The binder covers a largely helical surface of a bacterial putative adenylyl-sulfate kinase, where a hydrophobic patch lies beside a cluster of lysines and arginines, with acidic residues around the margins. The binder is an antibody Fv. All structures and effects on binding here come from computation, and none has been measured.

Target sequence: MVIWMTGISGAGKTTIANSIIKSYKHKFPNLVNLDGDVIRQMYEDDLGYEEKDRIRQIKRIQKLCLFLENQNLIVIVSALYSNTELMDWNRKNFSEYFEIYLKATIDLVKERDPKGIYEKFAKGEEKNLVGLDIAWHEPKKPNLVIDMDKTKSFSDVKKNIIKNLHFLK

Starting design: VH: EVQLVQSGAEVKKPGESLKISCKGSGYNITFSFIGWVRQMPGKGLEWMGIIIPDLSKTRYSPSFQGQVTISADKSITTAYLQWSSLKASDTAMYYCARFDLIKGTDYWGQGTLVTVSS VL: DIVMTQTPLSSPVTLGQPASISCRSSQSVTDSRLYIELSWLQQRPGQPPRLLIWDADYRASGVPDRFSGSGAGTDFTLKISRVEAEDVGVYYCMQDYVYPLTFGGGTKVEIK

In silico complex, binder last:
């Protein structure tokens, strides 16, 4: 099974994924976290952040997910970049697939700016940010959409996700 | 730094057994496996098979199934290629290669020359 | 098994001139246009193979930008924009889309 969490930087993907793993790993030892930033580090940051390299990053994650799913693992993915072709591939090729869209406006993530990347972009010190100089392609058929602009806490987001992942119960 | 270090060249007679080794170091093994490739004198590359250490699972190319044994020792990160009875037609260069699930054969050993002659 | 067919078998090239190597697979090595399971390897004389290109067009670390890959589906090309003396060797395409992994027959690049 692959649980795919997508959204722009600052939407909360890594925080929520880590919290789910922390709560459920001991009950489901076959639950694994596949974080996009960790995967970049495993491959020695060989891919950049331009759109073509972001597409390759998603292809890399998809292939790793296929391997892990075939080993009877439950894979939680935190991946930023999205487009119609990539998401259609997921639905076609994973045996069980659940897509979560953490929807956040640019204004919200700029205000939170937990990594300082939006401030650096405004100063001209950062490039290739999805939702600014790279087009954001909103997922068209997510199984669950969470409006991060309307939520008051990541705890409520996590509860909503868990409620929709019936196999964790 | 990723390194694959193979055992030295071998001179053998037909009917003898042989086991050659490939020791890996300097890499994360989570999505990486060891494969063996034959190169006959003046010829191209031939995929022999691969071992997935965590699953103790070996996959052979059809033309090598039953001809060789591929094994591994996880405790020393070493893969092996083994013949029970060598033939003169086994004379070749043998490479081990790291098969990365994403990048394919991204690192290669130095090769082991095996010479089988009467 | 997927058969990989390379052309030409030999490519003698004047130093500083371009070289182009073709690889054709017997079936698509692309699950979609986003997933291309094709690599290019270089084998210099007396050396083991090394990875040049993965994912059809992505240069491996330390590979000069005079090397470029292109193609999709069943037809792939490796180009060397200006051949240097160190580029002499045999070049192989390889697919890892369907097991068993298969190599092209190789293309020998030589200085004329």
């Amino acid at each position: 099974m692959v649980i795919w969490m997508t959204g722009i930087s600052g939407a909360g993907k890594t925080t929520i994924a880590n919290s789910i793993i922390k709560s459920y790993k001991h009950k489901f030892p076959n639950l694994v976290n596949l974080d996009g930033d960790v995967i970049r580090q495993m491959y020695e940051d060989d891919l950049g952040y331009e759109e073509k390299d972001r597409i390759r990053q998603i292809k890399r994650i998809q292939k790793l997910c296929l391997f892990l799913e075939n080993q009877n693992l439950i894979v939680i993915v935190s991946a930023l970049y999205s487009n119609t072709e990539l998401m259609d591939w997921n639905r076609k090729n994973f045996s069980e697939y659940f897509e979560i869209y953490l929807k956040a406006t640019i204004d919200l993530v700029k205000e939170r700016d937990p990594k300082g990347i939006y401030e650096k972009f405004a100063k001209g010190e950062e490039k290739n940010l999805v939702g600014l100089d790279i087009a954001w392609h909103e997922p068209k058929k997510p199984n669950l959409v969470i409006d991060m602009d309307k939520t008051k806490s990541f705890s409520d987001v996590k509860k909503n996700i868990i409620k929709n992942l019936h196999f964790l119960k | 730094e990723v390194q694959l270090v193979q055992s030295g060249a071998e001179v053998k007679k037909p009917g003898e057994s042989l086991k050659i080794s490939c020791k890996g170091s300097g890499y994360n093994i989570t999505f990486s496996f060891i494969g063996w490739v034959r190169q006959m004198p003046g010829k191209g590359l031939e995929w022999m098979g691969i071992i997935i250490p965590d699953l103790s699972k070996t996959r052979y190319s059809p033309s090598f199934q039953g001809q060789v044994t591929i094994s591994a020792d996880k405790s020393i990160t070493t893969a092996y290629l083994q013949w029970s009875s060598l033939k003169a037609s086994d004379t070749a260069m043998y490479y081990c290669a790291r098969f990365d699930l994403i990048k394919g054969t991204d690192y290669w050993g130095q090769g082991t020359l095996v010479t089988v002659s009467s | 098994d997927i058969v990989m067919t390379q052309t030409p078998l030999s490519s003698p090239v004047t130093l500083g001139q371009p070289a182009s190597i073709s690889c054709r697979s017997s079936q698509s090595v692309t699950d979609s246009r986003l997933y291309i399971e094709l690599s290019w390897l270089q084998q210099r004389p007396g050396q083991p193979p090394r990875l040049l290109i993965w994912d059809a067009d992505y240069r491996a670390s330390g590979v000069p930008d005079r090397f470029s890959g292109s193609g999709a589906g069943t037809d792939f090309t490796l180009k060397i924009s200006r051949v240097e003396a160190e580029d002499v060797g045999v070049y192989y395409c390889m697919q890892d889309y369907v097991y068993p992994l298969t190599f092209g027959g190789g293309t020998k690049v030589e200085i004329k």

Numbering runs sequentially along each chain and follows no antibody scheme. Binder residues are marked VH or VL, and unmarked residues belong to the target. Each trial is compared with the parent, the best design up to that point.

Trial 1 changes VL aspartate 55 to arginine and VL aspartate 96 to glutamine. The first, in CDR-L2, forms salt bridges with Arg56 and Lys59, while the second, in CDR-L3, only grazes Lys63. Predicted affinity decreases sharply, and the variant cannot be placed reliably on the target. Repulsion between the new arginine and the basic cluster is a likely cause, although neither substitution is tested alone.

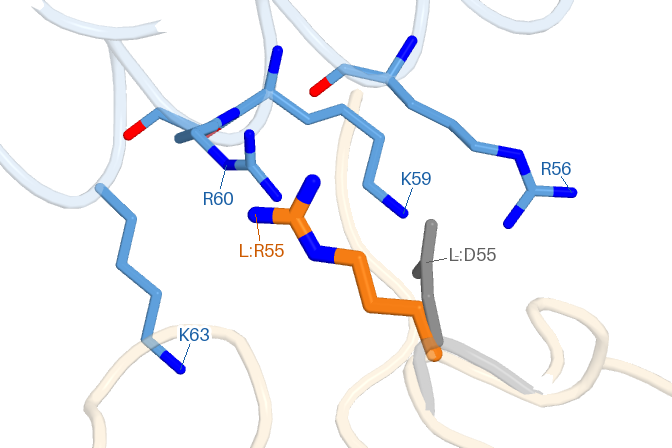
VL aspartate 55 (gray) to arginine (orange), laid onto the parent's pose, with target residues Arg56, Lys59, Arg60 and Lys63 in blue. These views use one predicted model apiece and draw its polar contacts as dashes; only those that persist from model to model count as bonds in the text.

In trial 2, VL aspartate 57 to glycine replaces a CDR-L2 residue that pairs with Arg56. Computed binding goes up, and the variant becomes the parent. The glycine makes no lasting contact, but VH Thr30 now meets Met42, and VH Ile50 and VH Arg59 meet Phe67, while VH Lys103 loses its salt bridge to Asp46. Removing the side chain may let the Fv settle better against the hydrophobic patch.

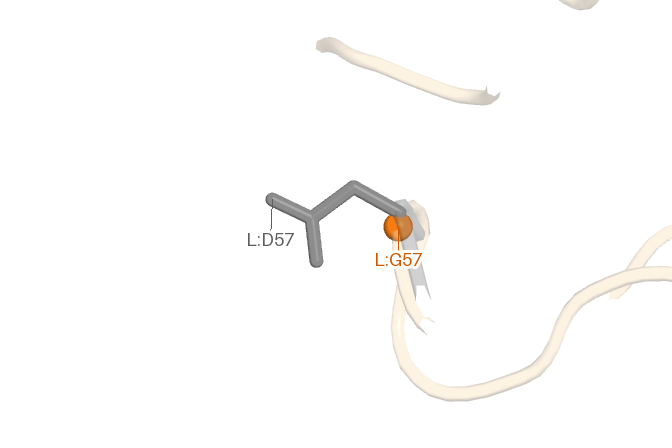
VL aspartate 57 to glycine, with the old binder laid onto the new pose and no target residue near enough to draw.

Trial 3 takes VH arginine 59 to valine in CDR-H2, where the arginine lies against Phe67 and Asn70 and hydrogen-bonds to the latter. The substitution is predicted to destabilize the complex and is dropped. Valine still touches Phe67 but no longer Asn70, which suggests that the reach and polar tip of arginine are useful here.

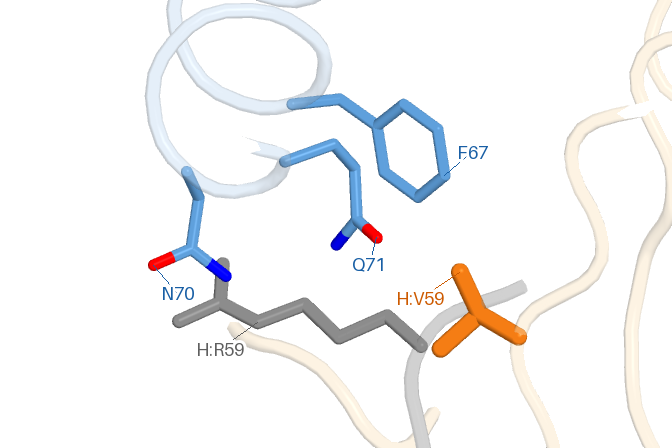
VH arginine 59 to valine, with Phe67, Asn70 and Gln71.

Trial 4 changes VH phenylalanine 31 to tryptophan. This CDR-H1 residue rests on the target's Leu34, Met42 and Leu64 and makes a backbone hydrogen bond to Tyr43. Predicted affinity is essentially unchanged, so the parent stays. Tryptophan contacts only Met42, and its larger ring apparently finds no additional surface to bury in this setting.

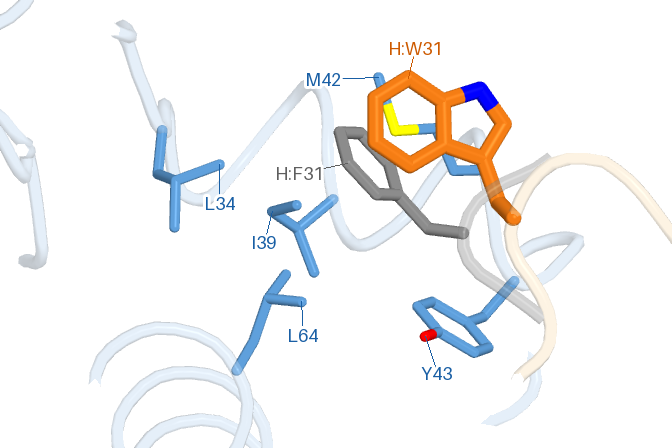
VH phenylalanine 31 to tryptophan, with the target's Leu34, Ile39, Met42, Tyr43 and Leu64.

In trial 5, VH tyrosine 27 to asparagine alters a CDR-H1 residue in only glancing contact with Glu44. Computed binding goes down steeply, and no dependable binding mode emerges. So slight a contact does not explain the loss. The aromatic ring may instead support the shape of its own loop.

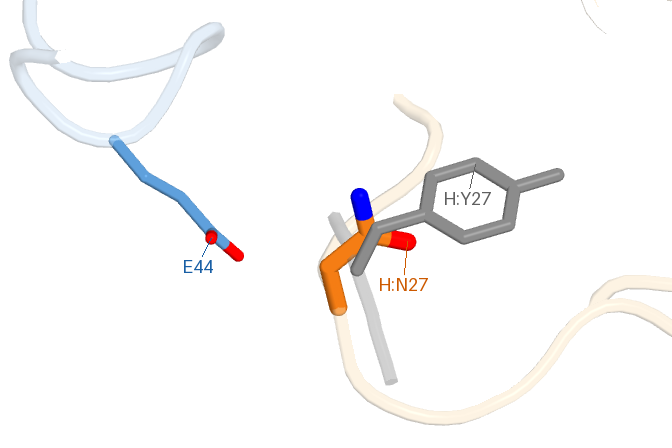
VH tyrosine 27 to asparagine, laid onto the parent's pose, with Glu44.

Trial 6 combines VH lysine 57 to tryptophan with VH leucine 101 to tryptophan. The lysine, in CDR-H2, lies along Phe67 and Gln71. The leucine, in CDR-H3, sits against Arg60, Lys63 and Leu64, with a backbone hydrogen bond to Lys63. The pair is predicted to destabilize the complex severely, leaving its arrangement uncertain. An indole may be too bulky so close to the target helix, but either substitution could be responsible.

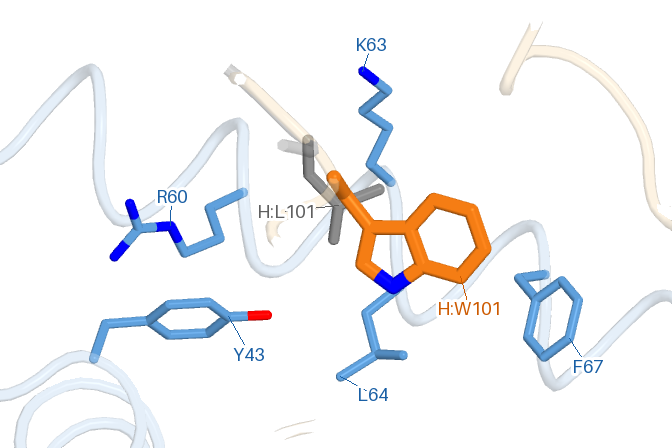
VH leucine 101 to tryptophan, with Tyr43, Arg60, Lys63, Leu64 and Phe67.

Trial 7 changes VL tyrosine 35 to aspartate in CDR-L1. The tyrosine contacts Lys59, Gln62 and Trp89 and hydrogen-bonds to Gln62. A large decrease in predicted affinity follows. Aspartate gains a salt bridge to Lys59 but gives up Gln62 and Trp89, and nearby VL Asp31 and VL Ser32 lose polar links to Lys92 and Glu85. A charge pair seems a poor replacement for a fitted aromatic ring.

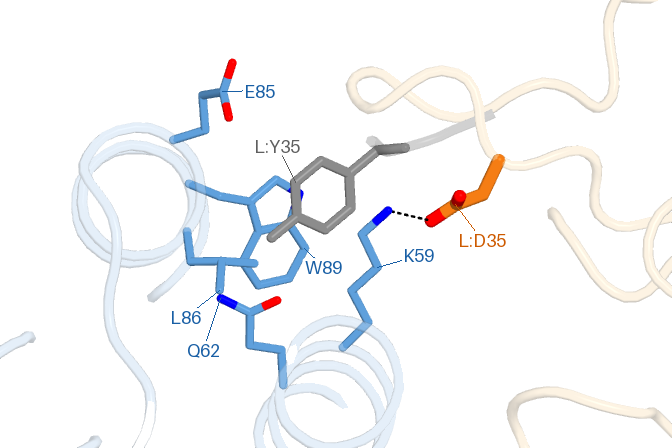
VL tyrosine 35 to aspartate, with Lys59, Gln62, Glu85, Leu86 and Trp89.

Trial 8 pairs VH phenylalanine 31 to tryptophan with VL glutamate 37 to aspartate. The phenylalanine lies on the target's Leu34, Met42 and Leu64, and the CDR-L1 glutamate forms a salt bridge with Lys63. Predicted affinity increases, and both substitutions are carried forward. Tryptophan now extends the hydrophobic contact to Val32, Ile39 and Leu68, while the shorter acid engages Lys59 as well as Lys63. Because tryptophan alone is neutral in trial 4, the gain probably comes from the aspartate or from the combination, perhaps through a fit that seats the indole more fully.

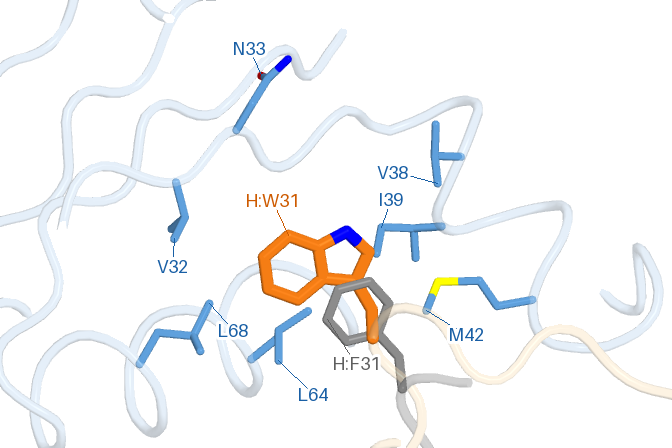
VH phenylalanine 31 to tryptophan, with surrounding residues including Val32, Ile39, Met42, Leu64 and Leu68.

Trial 9 takes VH lysine 57 to leucine. In the current parent, the lysine runs along Gln71 and Leu73. Computed binding goes down, and the lysine is retained. Leucine keeps only Gln71, and elsewhere VL Asp37 loses its bridge to Lys59. A long, flexible side chain may follow this edge of the site better than a branched one.

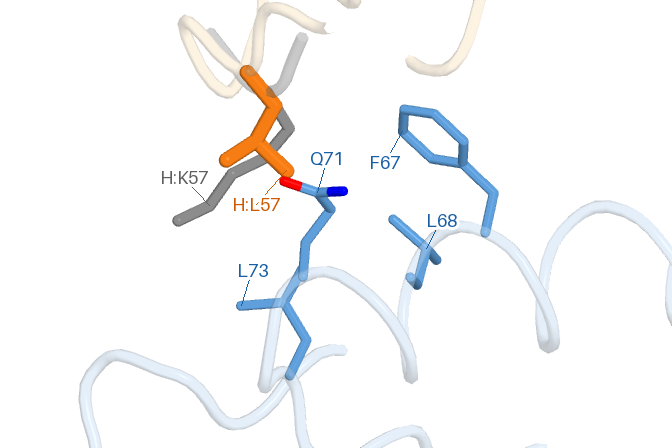
VH lysine 57 to leucine, with Phe67, Leu68, Gln71 and Leu73.

In trial 10, VH isoleucine 102 to tyrosine replaces a CDR-H3 side chain nestled against Leu47, Lys59 and Arg60. Predicted affinity decreases greatly. The variant has no well-defined position on the target, so its contacts are unknown, but the long phenol ring plausibly overfills a space suited to isoleucine.

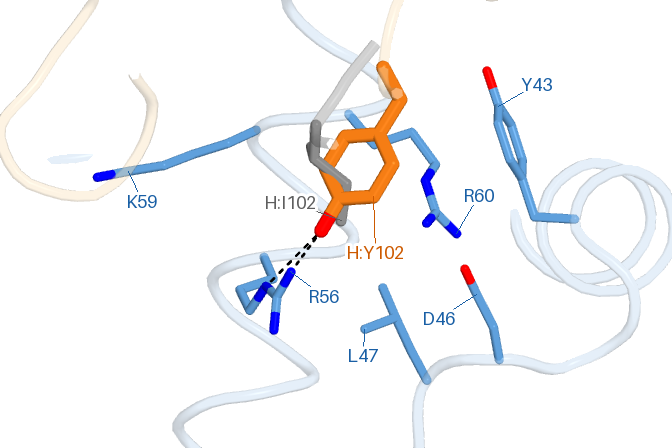
VH isoleucine 102 to tyrosine, with Tyr43, Asp46, Leu47, Arg56, Lys59 and Arg60.

Trial 11 changes VH threonine 105 to phenylalanine, at a CDR-H3 position without persistent target contact. The substitution is predicted to stabilize the complex and joins the parent. Phenylalanine also stays clear of the target. Elsewhere, VH Arg59 gains a hydrogen bond to Asn70, and VH Lys57 trades Leu73 for Phe67. Direct contact cannot account for the gain, which may reflect better packing within the Fv.

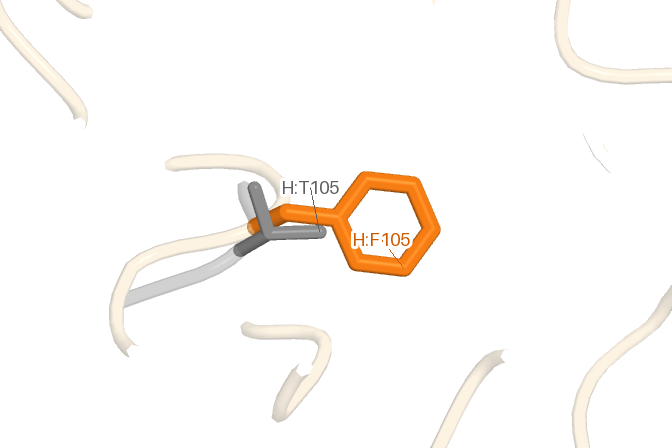
VH threonine 105 to phenylalanine, with no target residue near enough to draw.

Trial 12 combines VL leucine 34 to isoleucine with VL aspartate 55 to glutamate. The CDR-L1 leucine touches Glu85 and Leu86, and the aspartate pairs with Lys59. Computed binding goes up, so this variant becomes the parent. Isoleucine keeps the earlier contacts and adds Ile55 and Lys59, with a backbone hydrogen bond to the latter. Glutamate bridges to both Arg56 and Lys59, presumably through its extra reach. Better packing and better charge pairing could each contribute, and their shares cannot be separated.

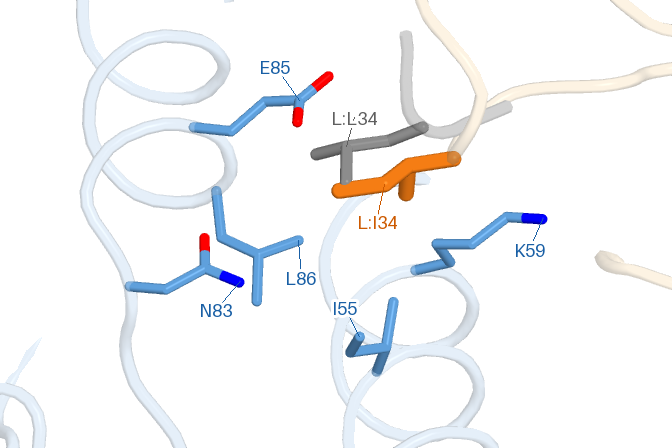
VL leucine 34 to isoleucine, with Ile55, Lys59, Asn83, Glu85 and Leu86.

Trial 13 takes VH aspartate 100 to leucine in CDR-H3. The aspartate rests against Tyr43 and forms a salt bridge with Arg60, while lying near the similarly charged Asp46. Predicted affinity decreases by a wide margin. Leucine contacts Met42 and Tyr43, but the binder shifts, separating VH Phe33 from Leu64 and VH Ile50 from Phe67. The lost bridge to Arg60 probably helps hold the Fv in register, outweighing any repulsion from Asp46.

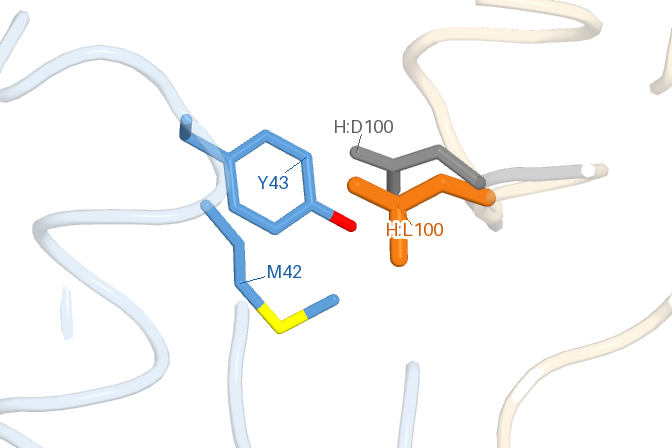
VH aspartate 100 to leucine, with the old binder laid onto the new pose beside Met42 and Tyr43.

In trial 14, VH phenylalanine 99 to proline alters a CDR-H3 residue whose backbone hydrogen-bonds to Tyr43. Computed binding holds about level, and the parent is kept. Proline, which has no amide hydrogen, merely brushes Tyr43. A new backbone hydrogen bond from VH Asp100 to Arg60 and contact between VH Ile102 and Leu47 may compensate.

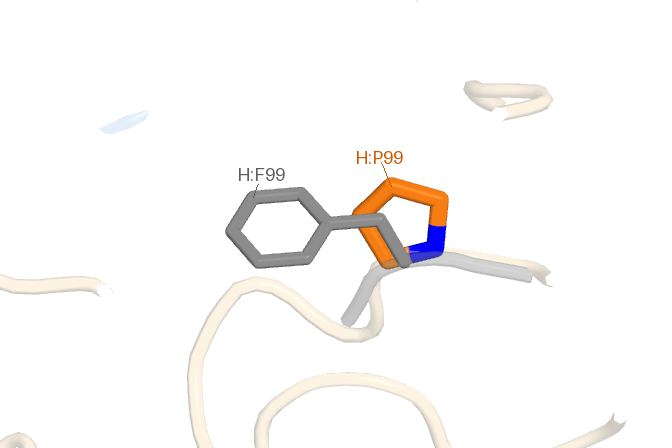
VH phenylalanine 99 to proline, with no target residue within drawing range.

Trial 15 changes VH aspartate 100 to glutamate and VL arginine 33 to lysine. The aspartate engages Tyr43 and Arg60, whereas the CDR-L1 arginine scarcely reaches Glu85. Predicted affinity stays about the same, and neither substitution is kept. Glutamate preserves the Tyr43 contact and the Arg60 salt bridge, and lysine makes no regular contact. Together with trial 13, this suggests that charge matters more than length at VH position 100.

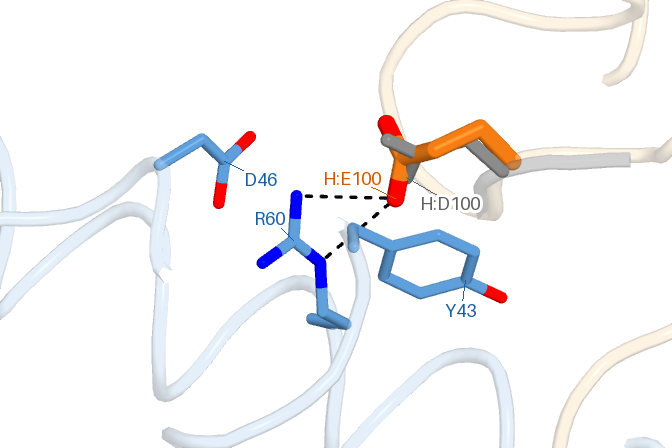
VH aspartate 100 to glutamate, with Tyr43, Asp46 and Arg60.

Trial 16 takes VL tyrosine 35 to tryptophan. The tyrosine still lies among Lys59, Gln62 and Trp89, hydrogen-bonded to Gln62. The substitution is predicted to destabilize the complex strongly. Tryptophan retains only Lys59, losing the same partners as aspartate in trial 7. Aromatic character alone thus appears insufficient, and the site probably depends on the size and hydroxyl group of tyrosine.

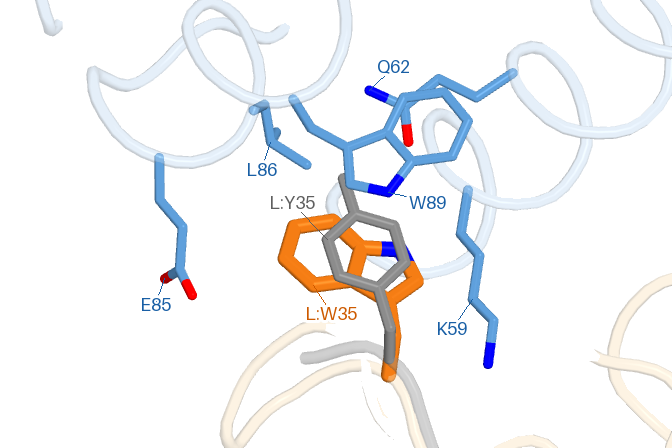
VL tyrosine 35 to tryptophan, with Lys59, Gln62, Glu85, Leu86 and Trp89.

Trial 17 combines VH lysine 103 to histidine with VL glutamate 55 to serine. The CDR-H3 lysine pairs with Asp46 while sitting near the positive Arg60, and the glutamate pairs with Arg56 and Lys59. Computed binding goes down heavily, and the parent stands. Neither new residue holds a contact with the target. The missing salt bridges are the likely cause, although the loss cannot be assigned to one position.

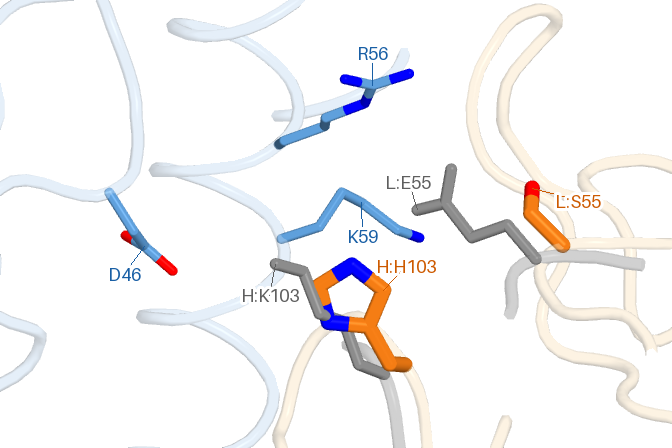
VL glutamate 55 to serine and VH lysine 103 to histidine, with Asp46, Arg56 and Lys59.

The best design overall is the variant from trial 12, with a predicted affinity far above that of the start. It carries VH Trp31 and VH Phe105 together with VL Ile34, VL Asp37, VL Glu55 and VL Gly57, and its interface is modelled with confidence.

Final design: VH: EVQLVQSGAEVKKPGESLKISCKGSGYNITWSFIGWVRQMPGKGLEWMGIIIPDLSKTRYSPSFQGQVTISADKSITTAYLQWSSLKASDTAMYYCARFDLIKGFDYWGQGTLVTVSS VL: DIVMTQTPLSSPVTLGQPASISCRSSQSVTDSRIYIDLSWLQQRPGQPPRLLIWEAGYRASGVPDRFSGSGAGTDFTLKISRVEAEDVGVYYCMQDYVYPLTFGGGTKVEIK

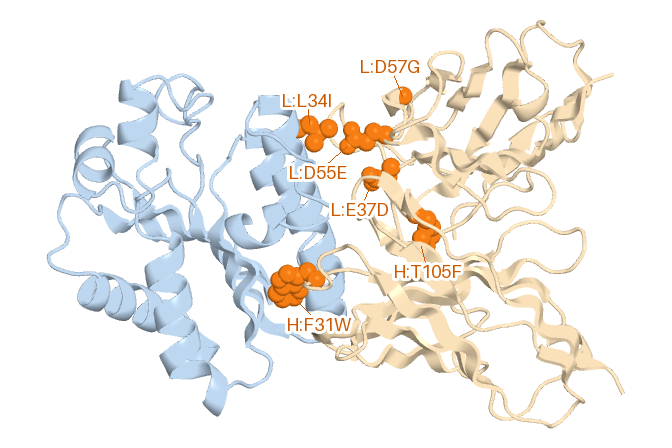
The final complex, with the target in pale blue, the binder in pale orange and side chains that differ from the start as orange spheres.

Against this target, the predictions favor acidic side chains facing the basic helix: VL Glu55 toward Arg56 and Lys59, VL Asp37 toward Lys63, and aspartate or glutamate at VH position 100 toward Arg60. VH Lys103 supplies the opposite charge for Asp46. The hydrophobic patch around Met42, Leu64 and Phe67 suits aromatic residues such as VH Phe33 and VH Trp31, the latter favored in combination with VL Asp37, while its rim suits the long chains of VH Lys57 and VH Arg59. Aliphatic residues fit at VH positions 101 and 102 and VL position 34, and tyrosine is preferred at VL position 35. VH Tyr27, VH Phe105 and VL Gly57 are favored despite little or no direct contact. The predictions argue against placing bulky rings where CDR-H3 meets the helix, shortening the rim residues, and replacing the acids at VL position 55 or VH position 100 with side chains that lack negative charge.